# Reading the interface between a minibinder and a DUF1840 protein

The target is a DUF1840 domain-containing protein from Alcaligenaceae: MLITFSSQSSGDVLMLDQHALVVLNAMGRGYDSMPKEGVITHQQLADSIASLEAAISKNKQENSQDSFKEEDERDARGDEKVHPVQEAVSLAQRAFPLLSMMKEALKNENDQVVWRSGSAW

The starting design is a 66-residue minibinder: SNNYFEINVMGRTITLLKADLKDIAKEMLREGKFIPFIKGFKKLSKADIEAIRLAQLEYEEELANQ

A model of the two together, with the target as the first chain:
Amino acid sequence: MLITFSSQSSGDVLMLDQHALVVLNAMGRGYDSMPKEGVITHQQLADSIASLEAAISKNKQENSQDSFKEEDERDARGDEKVHPVQEAVSLAQRAFPLLSMMKEALKNENDQVVWRSGSAW
Amino acid sequence: SNNYFEINVMGRTITLLKADLKDIAKEMLREGKFIPFIKGFKKLSKADIEAIRLAQLEYEEELANQ
């Protein structure tokens, strides 16, 4: 299922429901399954941004620790190439378009972030 | 150069993650939607074109198994 996020201040963001769920729960929503529609109201934007940025920082720290363990094993083989974590999609990469949308929406009193199931066309 | 595609549909810009292109394209087909042209042929890699082709193939296989 596709999810489209929209605001007045930004273009739309499109992602799969499973990824939208991860990003929304990273900002403190607590959904068991992805709601087909919803809103991040203007009043919720600042706290949602702060919570999502905190989750991104925590995820980055945890991934750096895991990369260090994998790097040690590969260094023993003489292979200094490629950390699998660097090629995987991080929470930061997945969240960045929605984080940007929320930050722009925060600048405009009458804006908010809404989402609906399906593509916008 | 970046991790994201921008799709332009009826004057609207829509952003999606490049890594999800195949799965998103397949969901577009399940919705009965066309896969919109990604802005400019010069921005499509061979891997991006292959991801769209695989999405079409996987969708057709799903229909055959229903």
């Amino acid at each position: 299922m596709l999810i489209t996020f929209s605001s007045q201040s930004s273009g739309d963001v499109l992602m799969l429901d499973q990824h939208a769920l991860v990003v929304l729960n990273a900002m403190g929503r607590g959904y068991d399954s992805m709601p087909k529609e919803g809103v991040i109201t203007h009043q919720q934007l600042a706290d949602s941004i702060a919570s999502l940025e905190a989750a991104i920082s925590k995820n980055k720290q945890e991934n750096s620790q895991d990369s260090f363990k994998e790097e040690d094993e590969r260094d023993a083989r003489g292979d200094e190439k490629v950390h699998p974590v660097q090629e995987a999609v991080s929470l930061a990469q997945r969240a960045f378009p929605l984080l940007s949308m929320m930050k722009e929406a925060l600048k405009n009193e009458n804006d908010q972030v809404v989402w609906r199931s399906g593509s916008a066309w | 150069s970046n991790n994201y595609f921008e799709i332009n549909v009826m004057g609207r810009t829509i952003t999606l993650l490049k890594a999800d292109l195949k799965d998103i394209a397949k969901e577009m087909l399940r919705e009965g939607k066309f896969i919109p042209f990604i802005k400019g042929f010069k921005k499509l890699s061979k891997a991006d074109i292959e991801a769209i082709r695989l999405a079409q193939l996987e969708y057709e296989e799903e229909l055959a198994n229903q």

The binder's strand 2 pairs with a target strand through backbone hydrogen bonds to target D12 and L14. On one side lie target Q93, R94, F96 and P97, in helical structure, with target H19 nearby. On the other are the target's chain ends, M1 and L2 at its start and G118 through W121 at its tail.

All structures and binding outcomes here are a model's predictions, and none is an experimental measurement. Each mutant is made from and compared with the reference, the best design so far, beginning with the starting design. Swaps always name binder residues.

## The paired strand and its surroundings

Problem: T15 in strand 2 pairs with target D12 and L14 and touches target P97, while D23 in helix 1 rests against target L16. What does T15S+D23E do?

Solution: The prediction is about even, and the reference stays. S15 loses target P97 but keeps the pairing, and E23 still meets target L16. The backbone bonds probably matter more than threonine's methyl group.

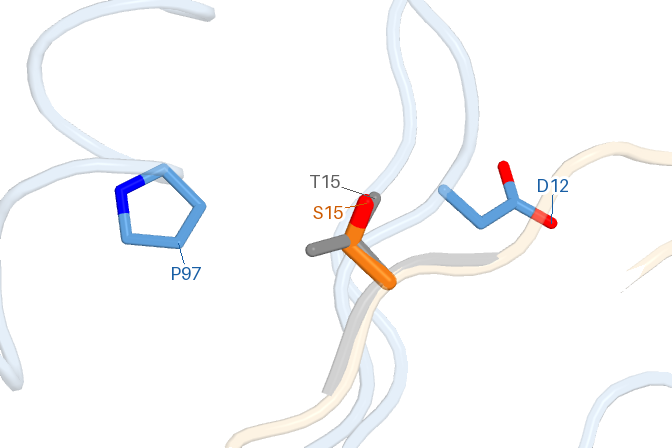
T15S near target D12 and P97, with the old side chain gray, the new one orange and target residues blue. Each close-up shows one of several predicted models, with close polar atoms joined by dashes; the description keeps to bonds found in a majority of the models.

Problem: In strand 2, R12 forms a salt bridge with target D12, and binder L16 grazes target L14. How does R12H+L16T fare?

Solution: It comes out behind in the prediction. T16 gains a hydrogen bond to the target L14 backbone, but H12 hardly reaches target D12. The lost salt bridge is a plausible cause, though either swap could contribute.

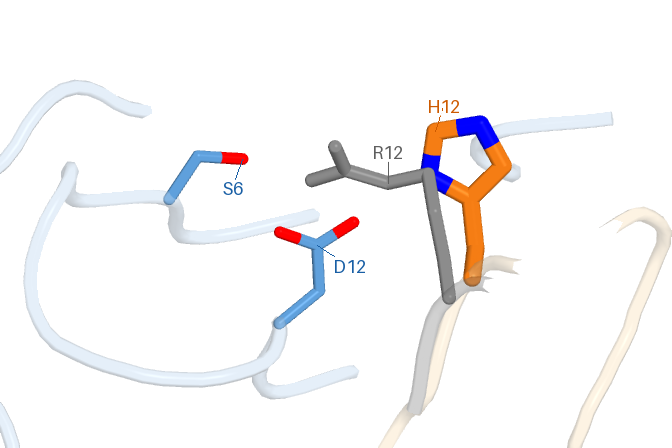
R12H beside target S6 and D12.

Problem: D20 in helix 1 hydrogen-bonds to target H19 and forms a salt bridge with target R94. What follows from D20W?

Solution: This mutant is expected to be a stronger binder and becomes the reference. W20 lies against target M15, H19, V89 and R94. Its broad ring probably buries enough surface to outweigh the polar bonds it gives up.

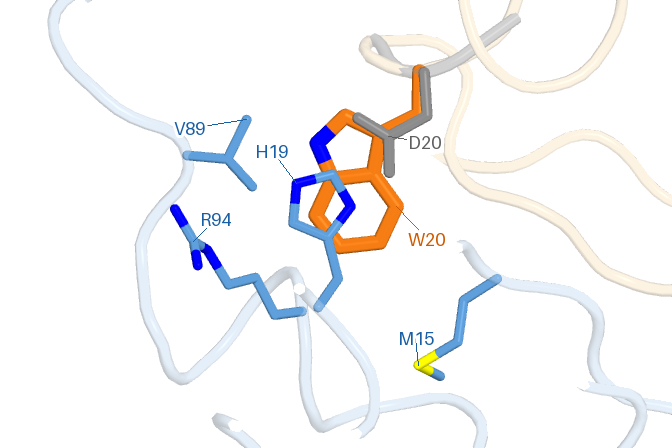
D20W among target M15, H19, V89 and R94.

Problem: Return to T15, which pairs with the target strand and touches target P97. What happens with T15Y?

Solution: The calculation shows no real preference, so T15 stays. Y15 contacts target G11 instead of P97 and preserves the pairing. Serine, threonine and tyrosine all offer the same backbone, which likely explains the tolerance.

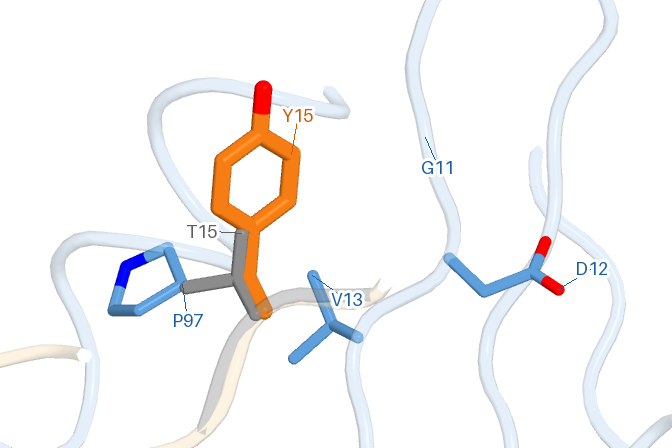
T15Y with target G11, D12, V13 and P97.

Problem: Loop residue N3 brushes target Q93, and L17 in strand 2 sits against target Q93 and P97. Where does N3L+L17W land?

Solution: It falls far behind in the prediction. Both new side chains contact target Q93, and W17 reaches target R94, but W20 loses target M15. A second bulky ring may disturb the first, although the swaps are not separated.

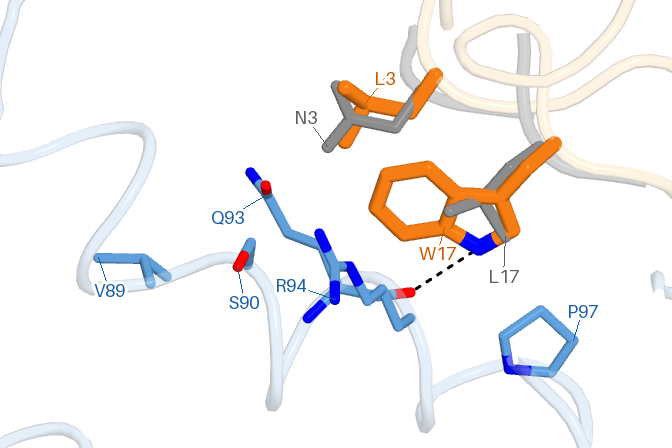
N3L+L17W near target V89, S90, Q93, R94 and P97.

## Helix 1 and the binder's sheet

Problem: W20 covers target M15, H19, V89 and R94. How does W20Q compare?

Solution: It is expected to be a much weaker binder. Of those partners, Q20 keeps only target H19. Like aspartate, glutamine presumably lacks the broad nonpolar face needed to cover this patch.

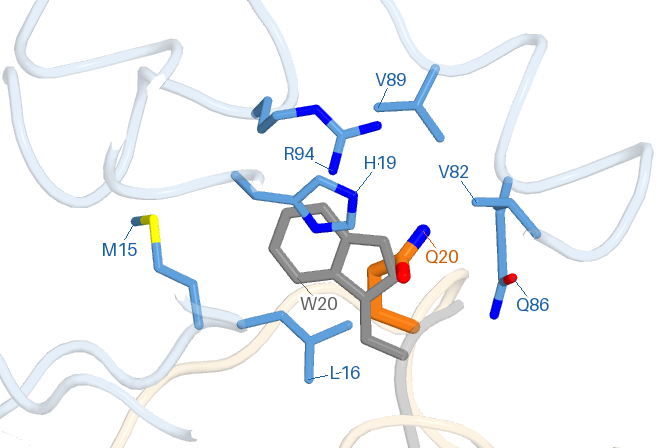
W20Q with nearby target residues, including M15, H19, V89 and R94.

Problem: K26 in helix 1 has no lasting contact with the target. Does K26L change anything?

Solution: The predicted outcome is essentially unchanged, and K26 stays. L26 finds no steady partner either, so the position probably contributes little to the interface.

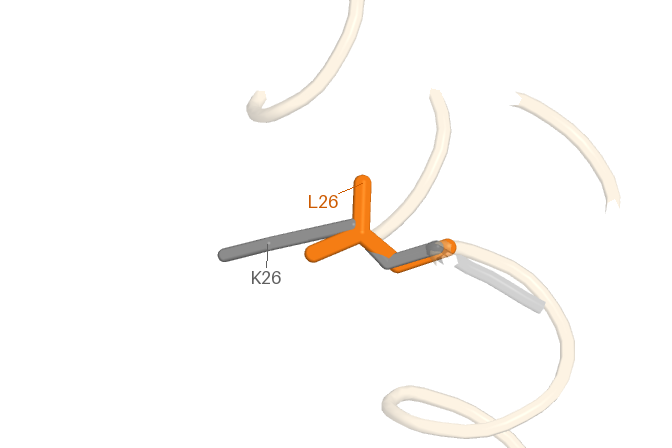
K26L, with no target residue close enough to draw.

Problem: Y4 in strand 1 hydrogen-bonds to the target Q93 backbone and leans on target F96 and P97. What does Y4S do?

Solution: The swap is expected to hurt badly. S4 makes no steady target contact. Serine also has a hydroxyl, but it is likely too short to deliver it, and it cannot replace the ring's packing.

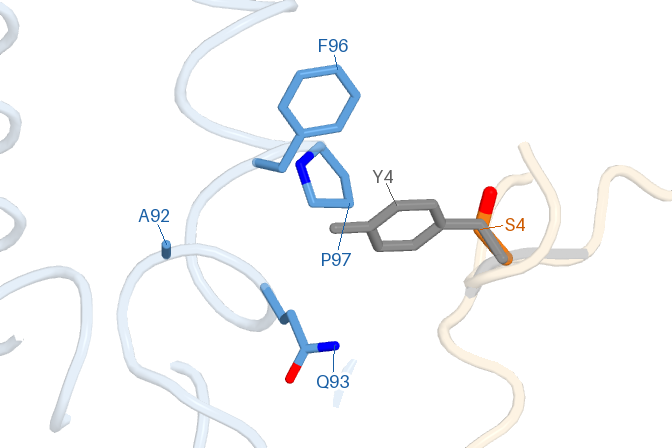
Y4S facing target A92, Q93, F96 and P97.

Problem: R12 in strand 2 forms its salt bridge with target D12 and touches target A120. What about R12E?

Solution: It is strongly disfavored by the calculation. E12 loses both partners, probably because its negative charge repels target D12. The earlier mutant with mostly neutral histidine also fits a preference for positive charge here.

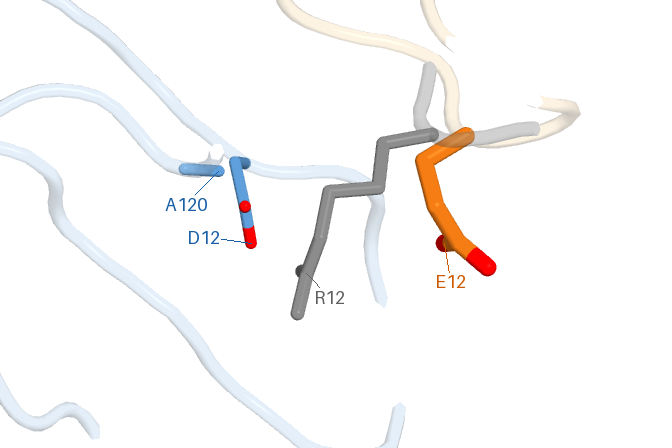
R12E beside target D12 and A120.

## Toward the target's chain ends

Problem: D23 in helix 1 touches target L16, and F37 in helix 2 touches target W121. How does D23Y+F37L fare?

Solution: It comes out far behind in the prediction. Y23 still meets target L16, but L37 loses steady contact and W20 slips from target M15. Poorer packing at either tryptophan could be responsible, and this pair alone cannot divide the blame.

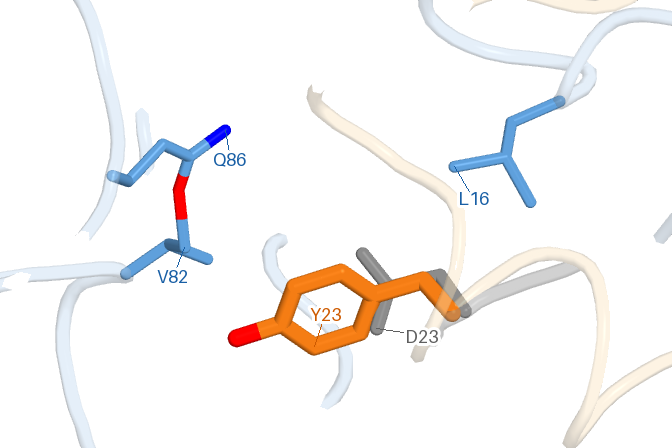
D23Y near target L16, V82 and Q86, with the old binder laid onto the new pose.

Problem: V9 in strand 1 contacts target W121. E27 in helix 1 hydrogen-bonds to the target M1 backbone and touches target L2 and L16. What comes of V9E+E27Q?

Solution: Much weaker binding is predicted. E9 still touches target W121, while Q27 lies against target M1, L2 and L16 without the hydrogen bond. The cost may come from placing charge among nonpolar groups, losing that bond, or both.

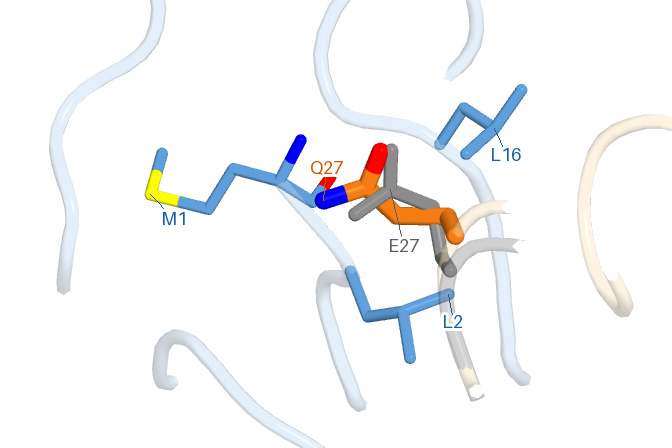
E27Q beside target M1, L2 and L16.

Problem: I14 in strand 2 contacts target L14 and W121. K33 in helix 2 hydrogen-bonds to target S119 and W121 and lies along the latter. Where does I14V+K33L land?

Solution: It is about level in the prediction and is not kept. V14 retains both partners, and L33 stays against target W121 without the hydrogen bonds. Preserved nonpolar contact may be enough at these positions.

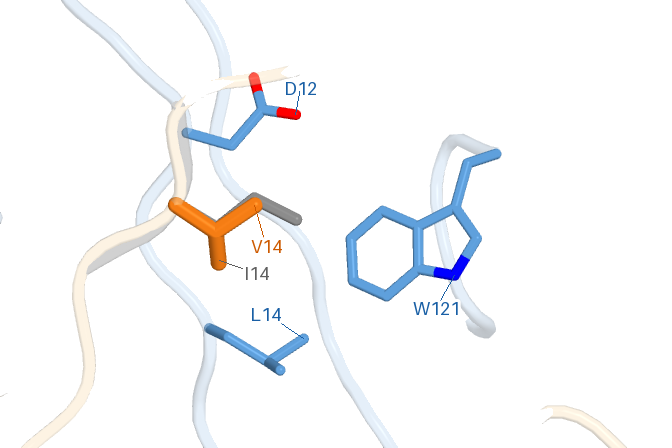
I14V with target D12, L14 and W121.

## The two flanks, at target Q93 and W121

Problem: L17 in strand 2 rests on target Q93 and P97. What does L17I do?

Solution: The calculation rates the two about alike, so L17 stays. I17 contacts target V89 and R94 instead. A side chain of the same size can apparently trade partners here at little cost.

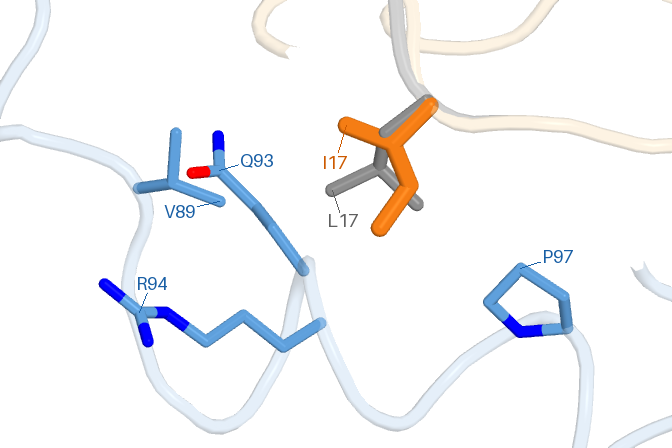
L17I among target V89, Q93, R94 and P97.

Problem: V9 touches target W121, and E31 in helix 1 hydrogen-bonds to the backbone and side chain of target S119. How does V9I+E31Q compare?

Solution: The pair is expected to hurt greatly. I9 keeps target W121, whereas Q31 loses target S119 and only skims target M1 and L2. The missing bonds are a plausible cause, but both mutants that alter V9 fare poorly, so that swap remains suspect too.

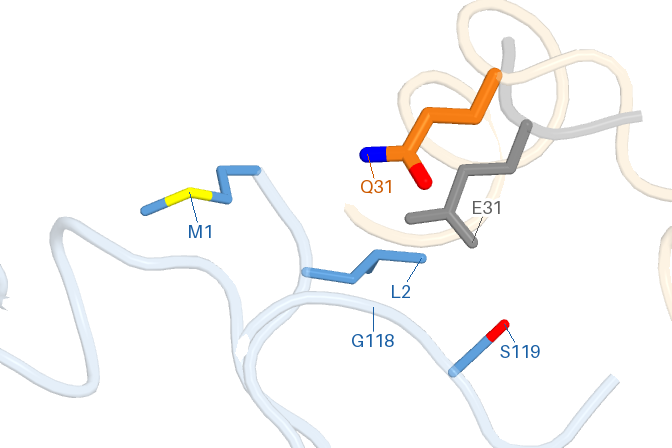
E31Q near target M1, L2, G118 and S119.

Problem: F37 in helix 2 lies against target W121. What does F37L do alone?

Solution: It is disfavored by the calculation. L37 still touches target W121 this time, though E31 loses a hydrogen bond to target S119. An aromatic ring probably fits better. The larger drop with D23Y+F37L suggests that D23Y adds its own cost.

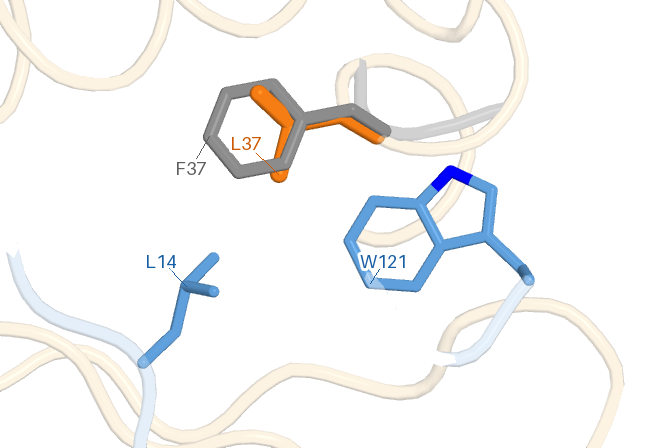
F37L beside target L14 and W121.

Problem: Loop residue M10 and helix 2's K33 both touch target W121, and K33 hydrogen-bonds to the target's tail. What follows from M10F+K33F?

Solution: The prediction hardly moves, and the reference stands. Both rings contact target W121, and lysine's hydrogen bonds disappear. As with leucine at position 33, packing seems sufficient.

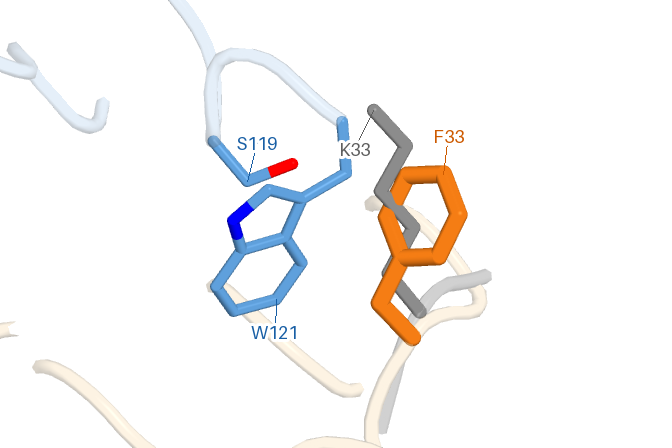
K33F next to target S119 and W121.

Problem: N3, in its loop, makes only glancing contact with target Q93. How does N3S fare?

Solution: It is expected neither to help nor to hurt, so N3 stays. S3 gains a hydrogen bond to target Q93, which may merely replace a bond to water.

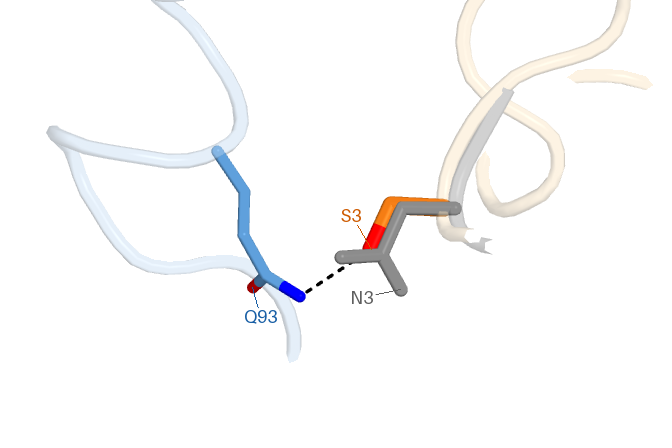
N3S beside target Q93.

Problem: Binder L16 in strand 2 grazes target L14, while M28 in helix 1 contacts target L2, S119 and W121. What does L16F+M28A do?

Solution: It comes out ahead in the prediction and becomes the reference. F16 and I24 now settle against target L14, and W20 gains a hydrogen bond to target H19, while A28 scarcely reaches target L2 and W121. Enlarging one side chain while trimming another may allow a closer fit, but neither swap can be credited alone.

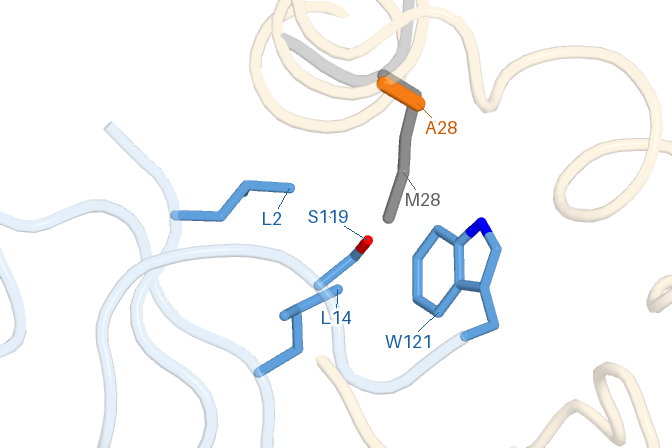
M28A among target L2, L14, S119 and W121.

## The whole interface

The best design carries D20W+L16F+M28A and is expected to be a much stronger binder than the start, with a confidently predicted interface. Its sequence is: SNNYFEINVMGRTITFLKAWLKDIAKEALREGKFIPFIKGFKKLSKADIEAIRLAQLEYEEELANQ

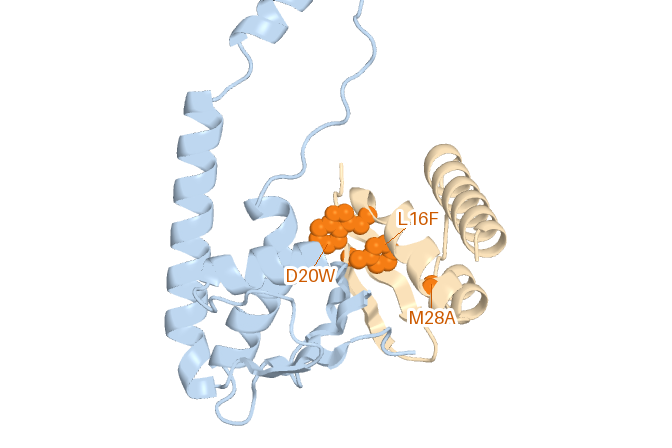
The final complex, with the target pale blue, the binder pale orange and side chains that differ from the start shown as orange spheres.

What, then, does this target want? The predictions favor a binder whose backbone at positions 13 and 15 pairs with target D12 and L14, flanked by aromatic side chains. Single swaps support tryptophan at 20 against target M15, H19 and R94, tyrosine at 4 against target Q93, F96 and P97, and phenylalanine at 37 against target W121. They also support a positive arginine at 12, opposite target D12.

With less certainty, because the evidence comes from paired swaps, the predictions favor F16 together with a small A28, valine at 9, and glutamates at 27 and 31 to bond with target M1 and S119. Binder positions 10, 14 and 33 appear to accept other nonpolar side chains, and 15 and 26 are tolerant of the swaps tried.

The predictions argue against negative charge at 12, smaller polar residues at 4 or 20, and removing the ring at 37. More tentatively, they also disfavor bulky rings at 17 or 23, on either side of W20.